# A helical minibinder against a bacterial dehydrogenase

A tryptophan sits in the site targeted on this gammaproteobacterial dehydrogenase, beside a tyrosine and a short loop, with a run of largely acidic helical residues nearby. The binder was a 63-residue miniprotein that faced this surface with two helices.

Target sequence: MNDTEFHAEQMALLEAFNQRLQDYAAAPEGATLVELAQQFDALCANPETIMDDAPALVYRLLTIAPQFTEAFPRDLLWYLGQECLHFMPDEEIEMFTRLDEQRRAALGEGVEFNWLEARAAEKGLQ

Starting binder: SEELRRTIRRYTMQIIETENEIYDLEQEGAEENAVEIRILQLYLKKLKYLLARTKRKLAEAEQ

Predicted starting complex, target first:
Amino acid sequence: MNDTEFHAEQMALLEAFNQRLQDYAAAPEGATLVELAQQFDALCANPETIMDDAPALVYRLLTIAPQFTEAFPRDLLWYLGQECLHFMPDEEIEMFTRLDEQRRAALGEGVEFNWLEARAAEKGLQ
Amino acid sequence: SEELRRTIRRYTMQIIETENEIYDLEQEGAEENAVEIRILQLYLKKLKYLLARTKRKLAEAEQ
């Protein structure tokens, strides 16, 4: 999986999370998150700036609404980087960094790399 | 803190390698490689963040 394909998969995870956030904010129990949900929707609509703006916005969301911490994809949290890394222990950061090194090595060798399978193998080896 | 120093060296080397990759892509064709260059620039930003974070941890450990 090349860098462009990997980026697109991470953006798909972000959009999927955005849909869940919109659904939550539309319900009465989510009314306090309507403003954040609007900012998140605007974030996803601006591909040119999404990677510059996403880390701070995600950091704010998880700080204000920590119940979303387990619902937010860990791969994406690592991929966004910056402030998002605050929510990740060193071991998890190092695991994703190793997985990405494996992905890049496989790309250089012309070998197929399955991120989800490799991630599952890392977790099973621990 | 020997492990932290090893991690700092690893991130430093990865930064250099990524900078070299960006340079090579720019020389090959900056316009046709613009998307890959942007993705690598974002990866470089993450590596610099990780390096700074690890350096802070080392400084705290050696207090």

All structures and binding outcomes here were computed, and none came from an assay.

At the start, the binder's second helix made most of the contacts, running from the target's Asp3 and Asp52, past Trp78, to Asp90. Its first helix reached the target's Glu101. Each trial was made on the best design so far and compared with it.

## Around the target's Asp52

After the substitution of lysine 45 to arginine, the binder was predicted to hold the target about as tightly as the starting design did. The lysine had rested against the target's Gln82. Arginine kept that contact and added a salt bridge to Asp52 and a hydrogen bond to the Met51 backbone. The extra contacts brought no evident benefit, and lysine stayed.

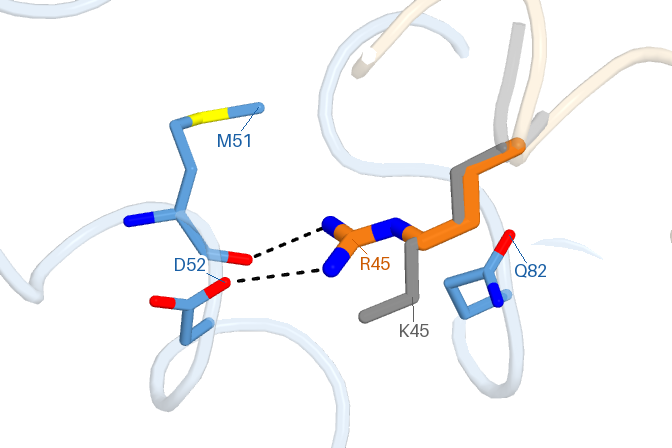
Lysine 45 to arginine beside the target's Met51, Asp52 and Gln82, with the old side chain gray, the new one orange and target residues blue. Only one of the repeated predictions is pictured each time, with dashes for its possible hydrogen bonds; the description keeps to bonds found in a majority of the models.

For arginine 38 to tyrosine, the computed effect on binding was neutral. The salt bridge to the target's Asp52 disappeared, the ring only grazed Glu48 and Met51, and the binder's Glu36 came away from the target's Asp3. That bridge was apparently worth little, though arginine was retained.

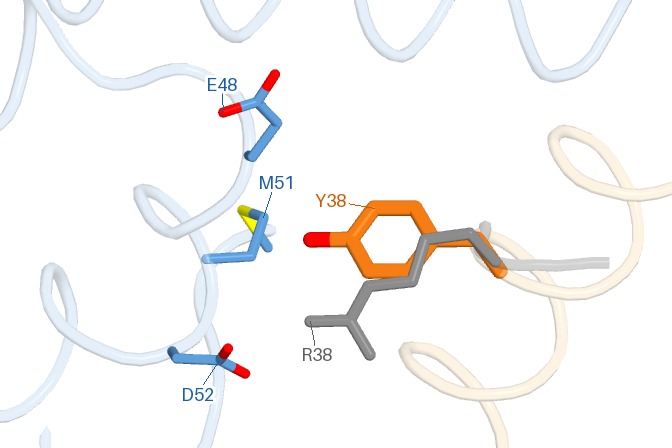
Arginine 38 to tyrosine near the target's Glu48, Met51 and Asp52.

## The target's first helix and Glu101

In silico, glutamine 14 to arginine together with isoleucine 39 to leucine raised affinity. At binder position 14, a hydrogen bond to the target's Glu101 became a salt bridge with close packing. Leucine lay against the target's Asp3 and His7, giving up isoleucine's contact with Thr4. Either charge pairing or a better-shaped aliphatic side chain could have helped, and both substitutions were carried forward.

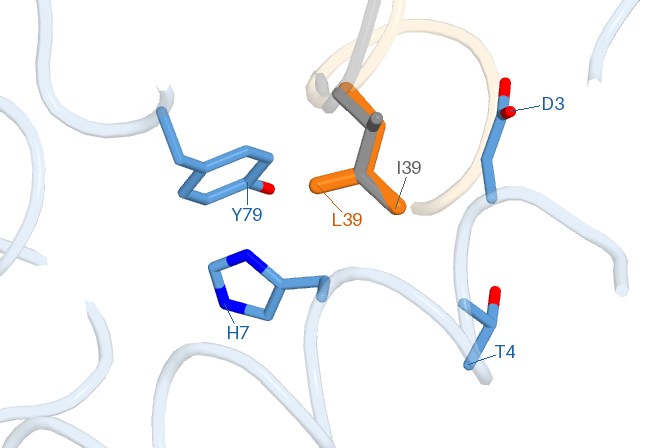
Isoleucine 39 to leucine among the target's Asp3, Thr4, His7 and Tyr79.

After arginine 14 to valine, the modelled binder held on about as tightly as the best design so far. Valine made no lasting contact with Glu101 or any other target residue. The bridge therefore looked dispensable, which hinted, without proving it, that Leu39 had supplied the previous gain. Arg14 stayed.

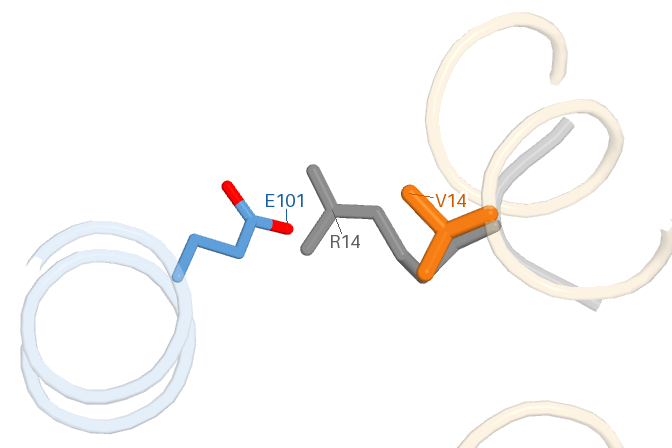
Arginine 14 to valine opposite the target's Glu101.

## The surface around the target's Trp78 and Leu85

Tyrosine 49 to glutamine, paired with leucine 50 to tyrosine, was unfavorable for predicted binding. Gln49 preserved the tyrosine's contacts with the target's Gln82 and Leu85. Tyr50 extended beyond Leu85 to Ile93 and Thr97 and hydrogen-bonded to Trp78, while the binder's Lys46 lost its hold on that tryptophan. The bulkier ring may have displaced the lysine, but the smaller side chain at 49 could also have been responsible.

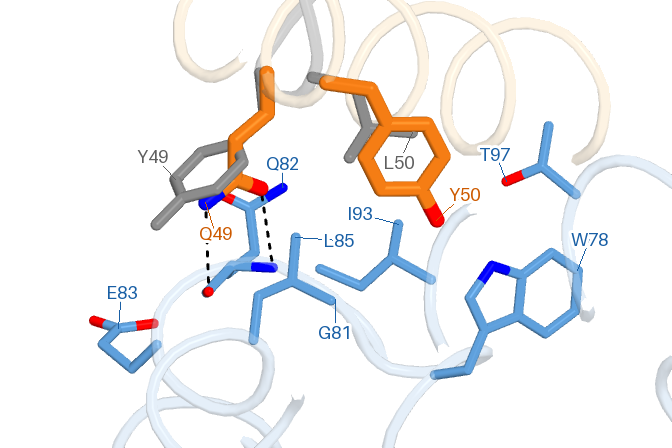
Tyrosine 49 to glutamine and leucine 50 to tyrosine, with the target's Trp78, Gln82, Leu85, Ile93 and Thr97.

Lysine 46 to serine sharply lowered the computed affinity. Lysine had lain along the target's Trp78 and Tyr79 and hydrogen-bonded to the backbone of both. With serine, the complex could not be modelled reliably. I would infer that this position needed more reach than serine offers.

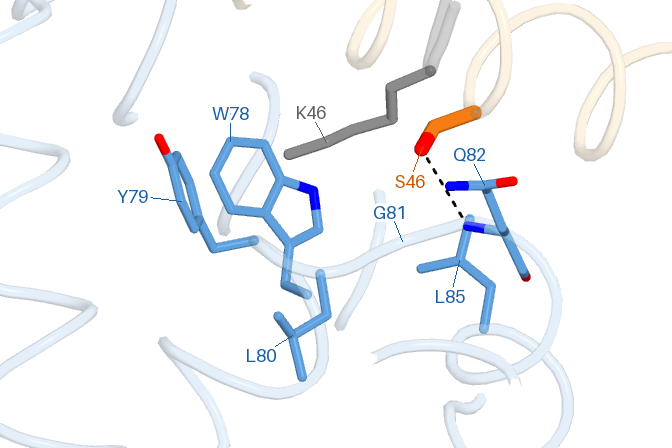
Lysine 46 to serine beside the target's Trp78, Tyr79 and Gln82.

After arginine 10 to asparagine and leucine 50 to methionine, the binder was expected to hold more loosely. Asparagine gave up the salt bridge to the target's Glu101, and methionine touched Ile93 instead of Leu85. The binder's Tyr49 also lost its hydrogen bond to the target's Gln82 backbone. The missing charge pair was a plausible cause, but could not be separated from the repacking.

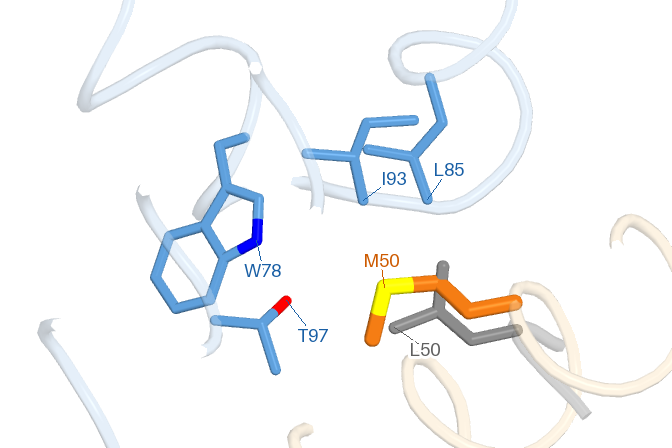
Leucine 50 to methionine among the target's Trp78, Leu85, Ile93 and Thr97.

The predicted effect of leucine 40 to isoleucine with leucine 50 to histidine was unfavorable. Position 40 only brushed the target's Asp3 and Arg104 in either form. Histidine left Leu85 for Ile93 and Glu94 and hydrogen-bonded to Asp90, while the binder's Lys46 and Tyr49 lost backbone hydrogen bonds to Trp78 and Gln82. Again, replacing Leu50 coincided with disturbed neighbors, though never in isolation. Leucine remained at both positions.

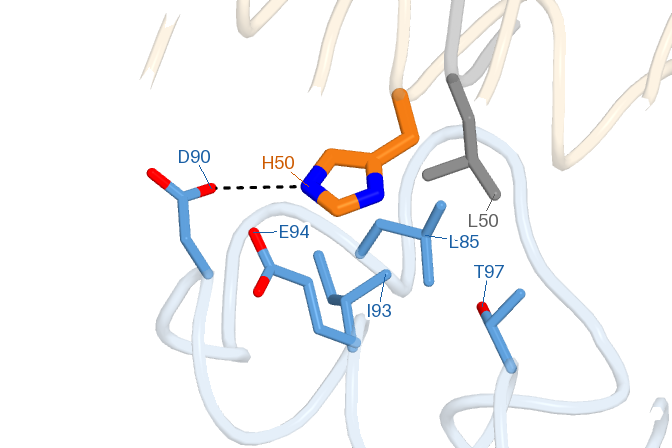
Leucine 50 to histidine near the target's Leu85, Asp90, Ile93 and Glu94.

## The target's Asp90 and Glu94

In silico, threonine 7 to arginine increased affinity. Threonine had made no persistent contact, whereas arginine lay along the target's Glu94 and formed a salt bridge with it. The binder's Arg53 also gained hydrogen bonds to the target backbone at Leu85 and Met88. A long, positive side chain seemed well matched to this acidic helix, and Arg7 joined the best design so far.

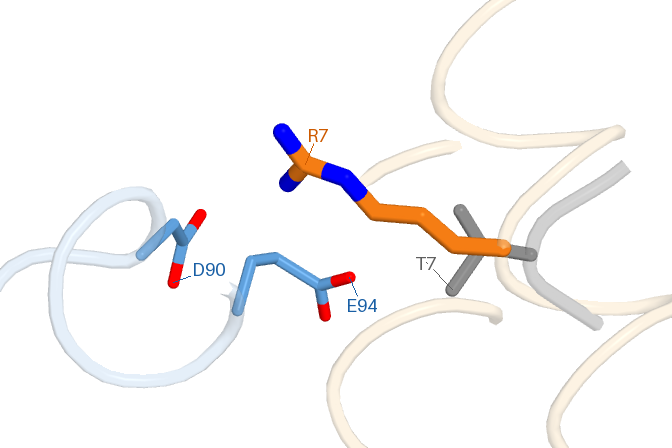
Threonine 7 to arginine facing the target's Asp90 and Glu94.

After leucine 39 to isoleucine and arginine 53 to glutamate, the predicted grip was looser. Isoleucine touched the target's Asp3 and His7 just as leucine had. Glutamate lost the arginine's salt bridge to Asp90 and its backbone hydrogen bonds to Leu85 and Met88. Putting an acid near an acid was the likelier problem, although the return to isoleucine may have contributed.

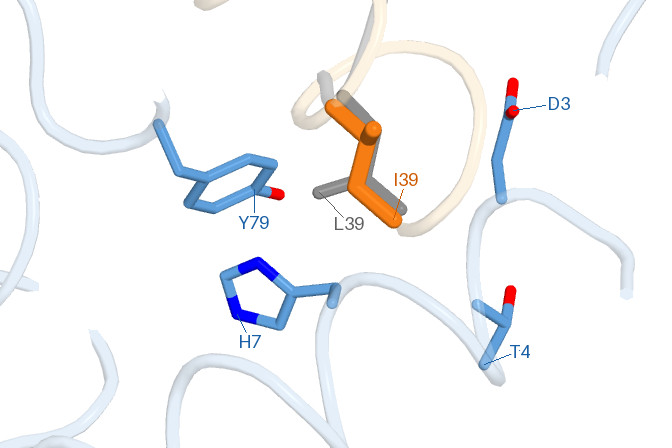
Leucine 39 to isoleucine against the target's Asp3, Thr4, His7 and Tyr79.

## Between the target's Trp78 and Arg104

Lysine 46 to arginine was neutral for modelled binding. Arginine still touched the target's Tyr79 but exchanged the backbone hydrogen bonds to Trp78 and Tyr79 for a salt bridge to Asp100, bringing it close to the positive Arg104. The gains and losses may have cancelled, and it was not adopted.

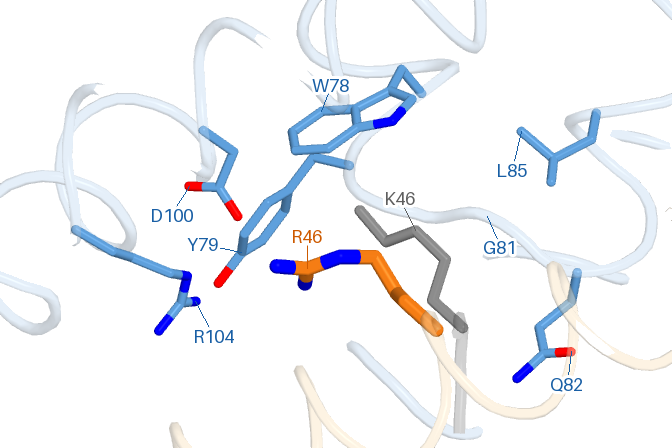
Lysine 46 to arginine with the target's Trp78, Tyr79, Asp100 and Arg104.

In silico, tyrosine 43 to glutamate left affinity essentially unchanged. The ring had leaned on the target's Arg104. Glutamate made no salt bridge there and sat near the like-charged Asp100. The contacts did not explain why this was tolerated, and tyrosine stayed.

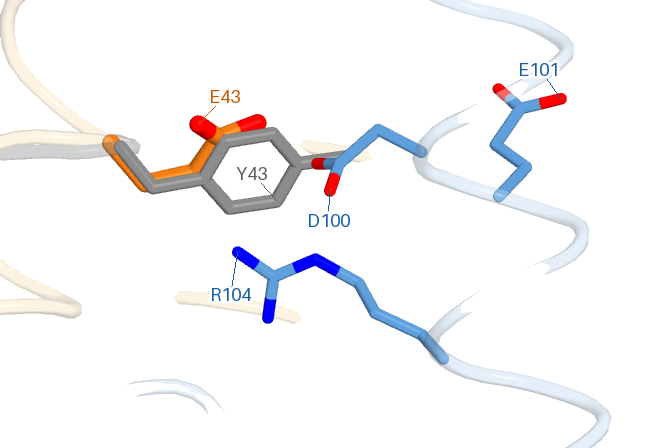
Tyrosine 43 to glutamate near the target's Asp100, Glu101 and Arg104.

After lysine 46 to glutamine, the binder was predicted to hold the target more tightly. Glutamine kept only the hydrogen bond to the target's Trp78 backbone. Elsewhere, the binder's Arg7 gained a salt bridge to Glu91, Leu39 reached Thr4, and Leu50 shifted from Leu85 and Ile93 to Thr97. A neutral amide may have satisfied the backbone without the cost of burying a charge, while letting the helices settle differently. Gln46 was carried forward.

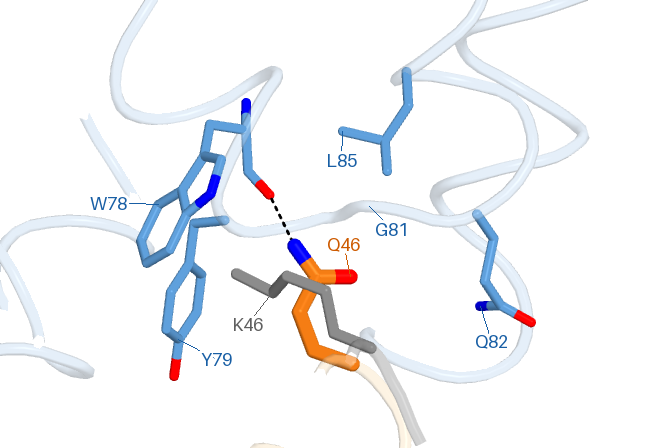
Lysine 46 to glutamine beside the target's Trp78, Tyr79 and Gln82.

## Along the target's Gln82 loop and acidic helix

For tyrosine 49 to serine, the expected effect on binding was unfavorable. Tyrosine had covered the target's Gln82 and Leu85 and hydrogen-bonded to the Gln82 backbone, whereas serine hardly reached either. The binder's Arg7 also lost Glu91. This fitted the idea, left open by the earlier glutamine variant, that a large side chain was useful here.

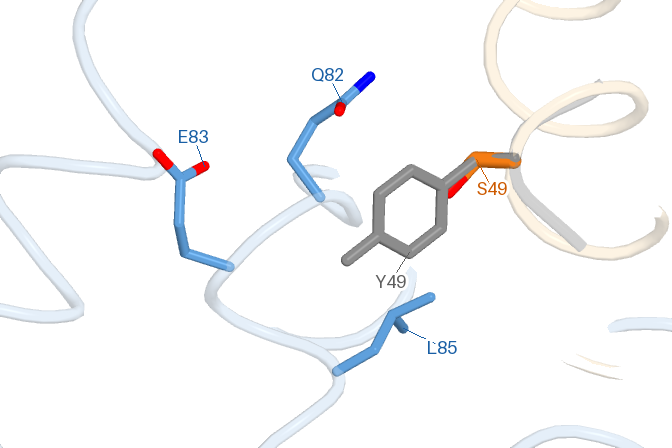
Tyrosine 49 to serine opposite the target's Gln82, Glu83 and Leu85.

Arginine 7 to methionine lowered affinity in silico. Methionine still lay against the target's Glu94 but could not form the salt bridges to Glu91 and Glu94. The binder's Arg10 and Tyr11, by now also bonded to Glu94, lost those interactions. Length alone was apparently insufficient, and the charged tip seemed to support a wider network.

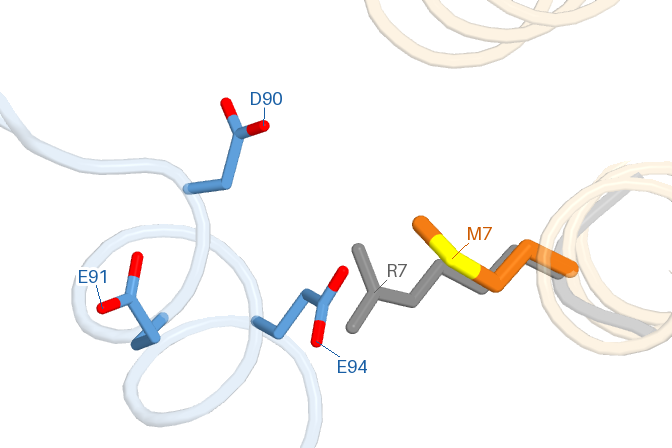
Arginine 7 to methionine facing the target's Asp90, Glu91 and Glu94.

## Across both binder helices

After arginine 38 to lysine and leucine 40 to lysine, the modelled hold was about as tight as that of the best design so far. Lys38 lost the salt bridge to the target's Asp52 and just skimmed Glu48. Lys40 approached the like-charged Arg104, which leucine had scarcely touched. Both positions appeared forgiving, and neither substitution was kept.

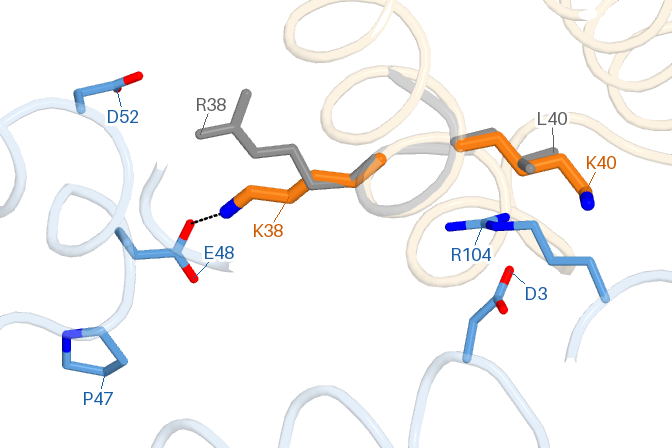
Arginine 38 to lysine and leucine 40 to lysine, with the target's Asp3, Glu48, Asp52 and Arg104.

Tyrosine 11 to arginine with tyrosine 43 to tryptophan was strongly unfavorable for predicted binding. Arg11 replaced a hydrogen bond to the target's Glu94 with a salt bridge, and Trp43 touched Trp78 as well as Arg104. These contacts looked reasonable and explained neither the size of the loss nor which substitution caused it.

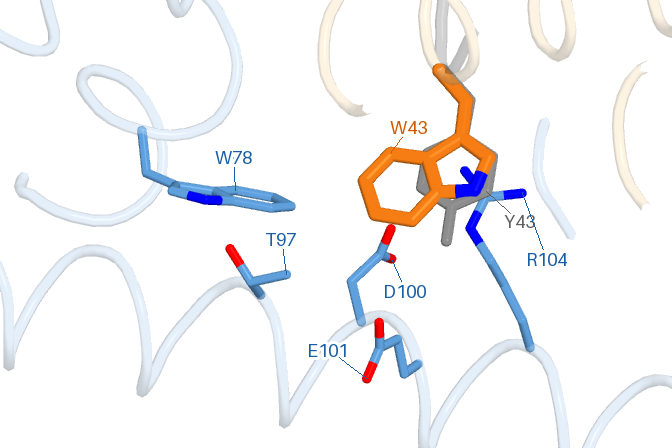
Tyrosine 43 to tryptophan among the target's Trp78, Asp100 and Arg104.

In silico, arginine 7 to glutamine combined with glutamine 46 to glutamate greatly reduced affinity. No trustworthy arrangement of the complex emerged. Glutamine lacks the charge that had paired with the target's Glu91 and Glu94, and a carboxylate cannot donate a hydrogen bond to the Trp78 backbone. Either defect could have mattered.

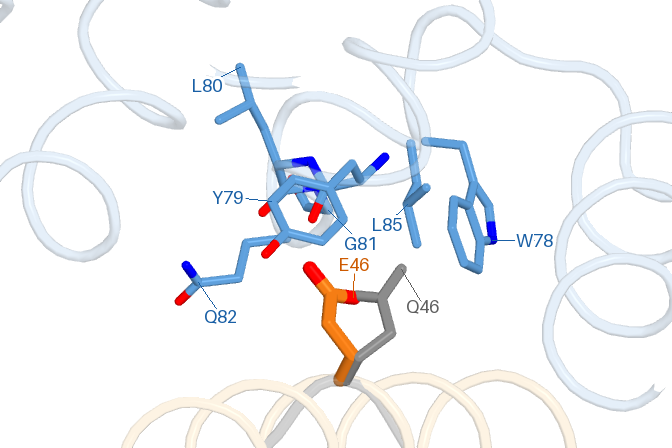
Glutamine 46 to glutamate, laid onto the earlier design's pose, beside the target's Trp78, Tyr79 and Gln82.

After arginine 10 to tyrosine, the binder was predicted to hold far more loosely. Arginine had bridged the target's Glu94 and Glu101, despite the nearby Arg98, while tyrosine merely rested on Glu101. The binder's Arg7 lost Glu91, and Tyr11 lost Glu94. As the asparagine variant had suggested, positive charge here probably helped secure the first helix.

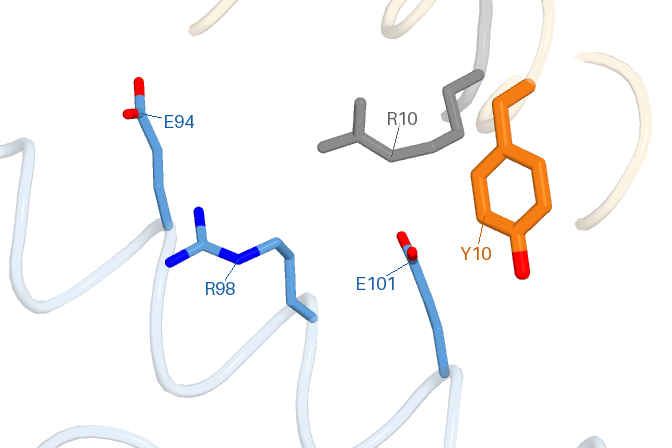
Arginine 10 to tyrosine near the target's Glu94, Arg98 and Glu101.

## What the target wants from a binder

The best design overall carried threonine 7 to arginine, glutamine 14 to arginine, isoleucine 39 to leucine and lysine 46 to glutamine. Its interface was modelled with confidence, and its predicted binding was far better than at the start.

Final binder: SEELRRRIRRYTMRIIETENEIYDLEQEGAEENAVEIRLLQLYLKQLKYLLARTKRKLAEAEQ

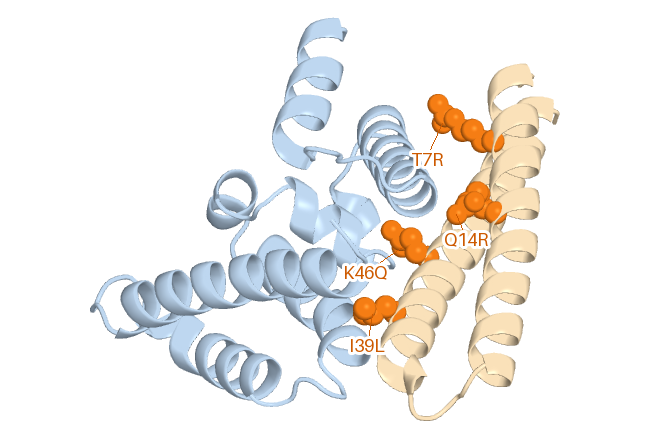
The final complex, with the target pale blue, the binder pale orange and the side chains that differ from the start as orange spheres.

The predictions favored arginines at binder positions 7 and 10, facing the target's Glu91, Glu94 and Glu101. At 46 they favored glutamine, long enough to hydrogen-bond to the Trp78 backbone, over lysine or arginine. At 49 they favored a large side chain such as tyrosine, covering Gln82 and Leu85. Support for leucines at 39 and 50, and for arginine at 53 opposite Asp90, was less direct because it came from paired substitutions.

Positions 14, 38, 40 and 45 tolerated the replacements tried, as did 43 with glutamate, so a drawn salt bridge was no guarantee of predicted benefit. The models argued against removing the charge at 7 or 10 and against serine at 46 or 49. More tentatively, they disfavored acids at 46 or 53, and arginine at 11 combined with tryptophan at 43.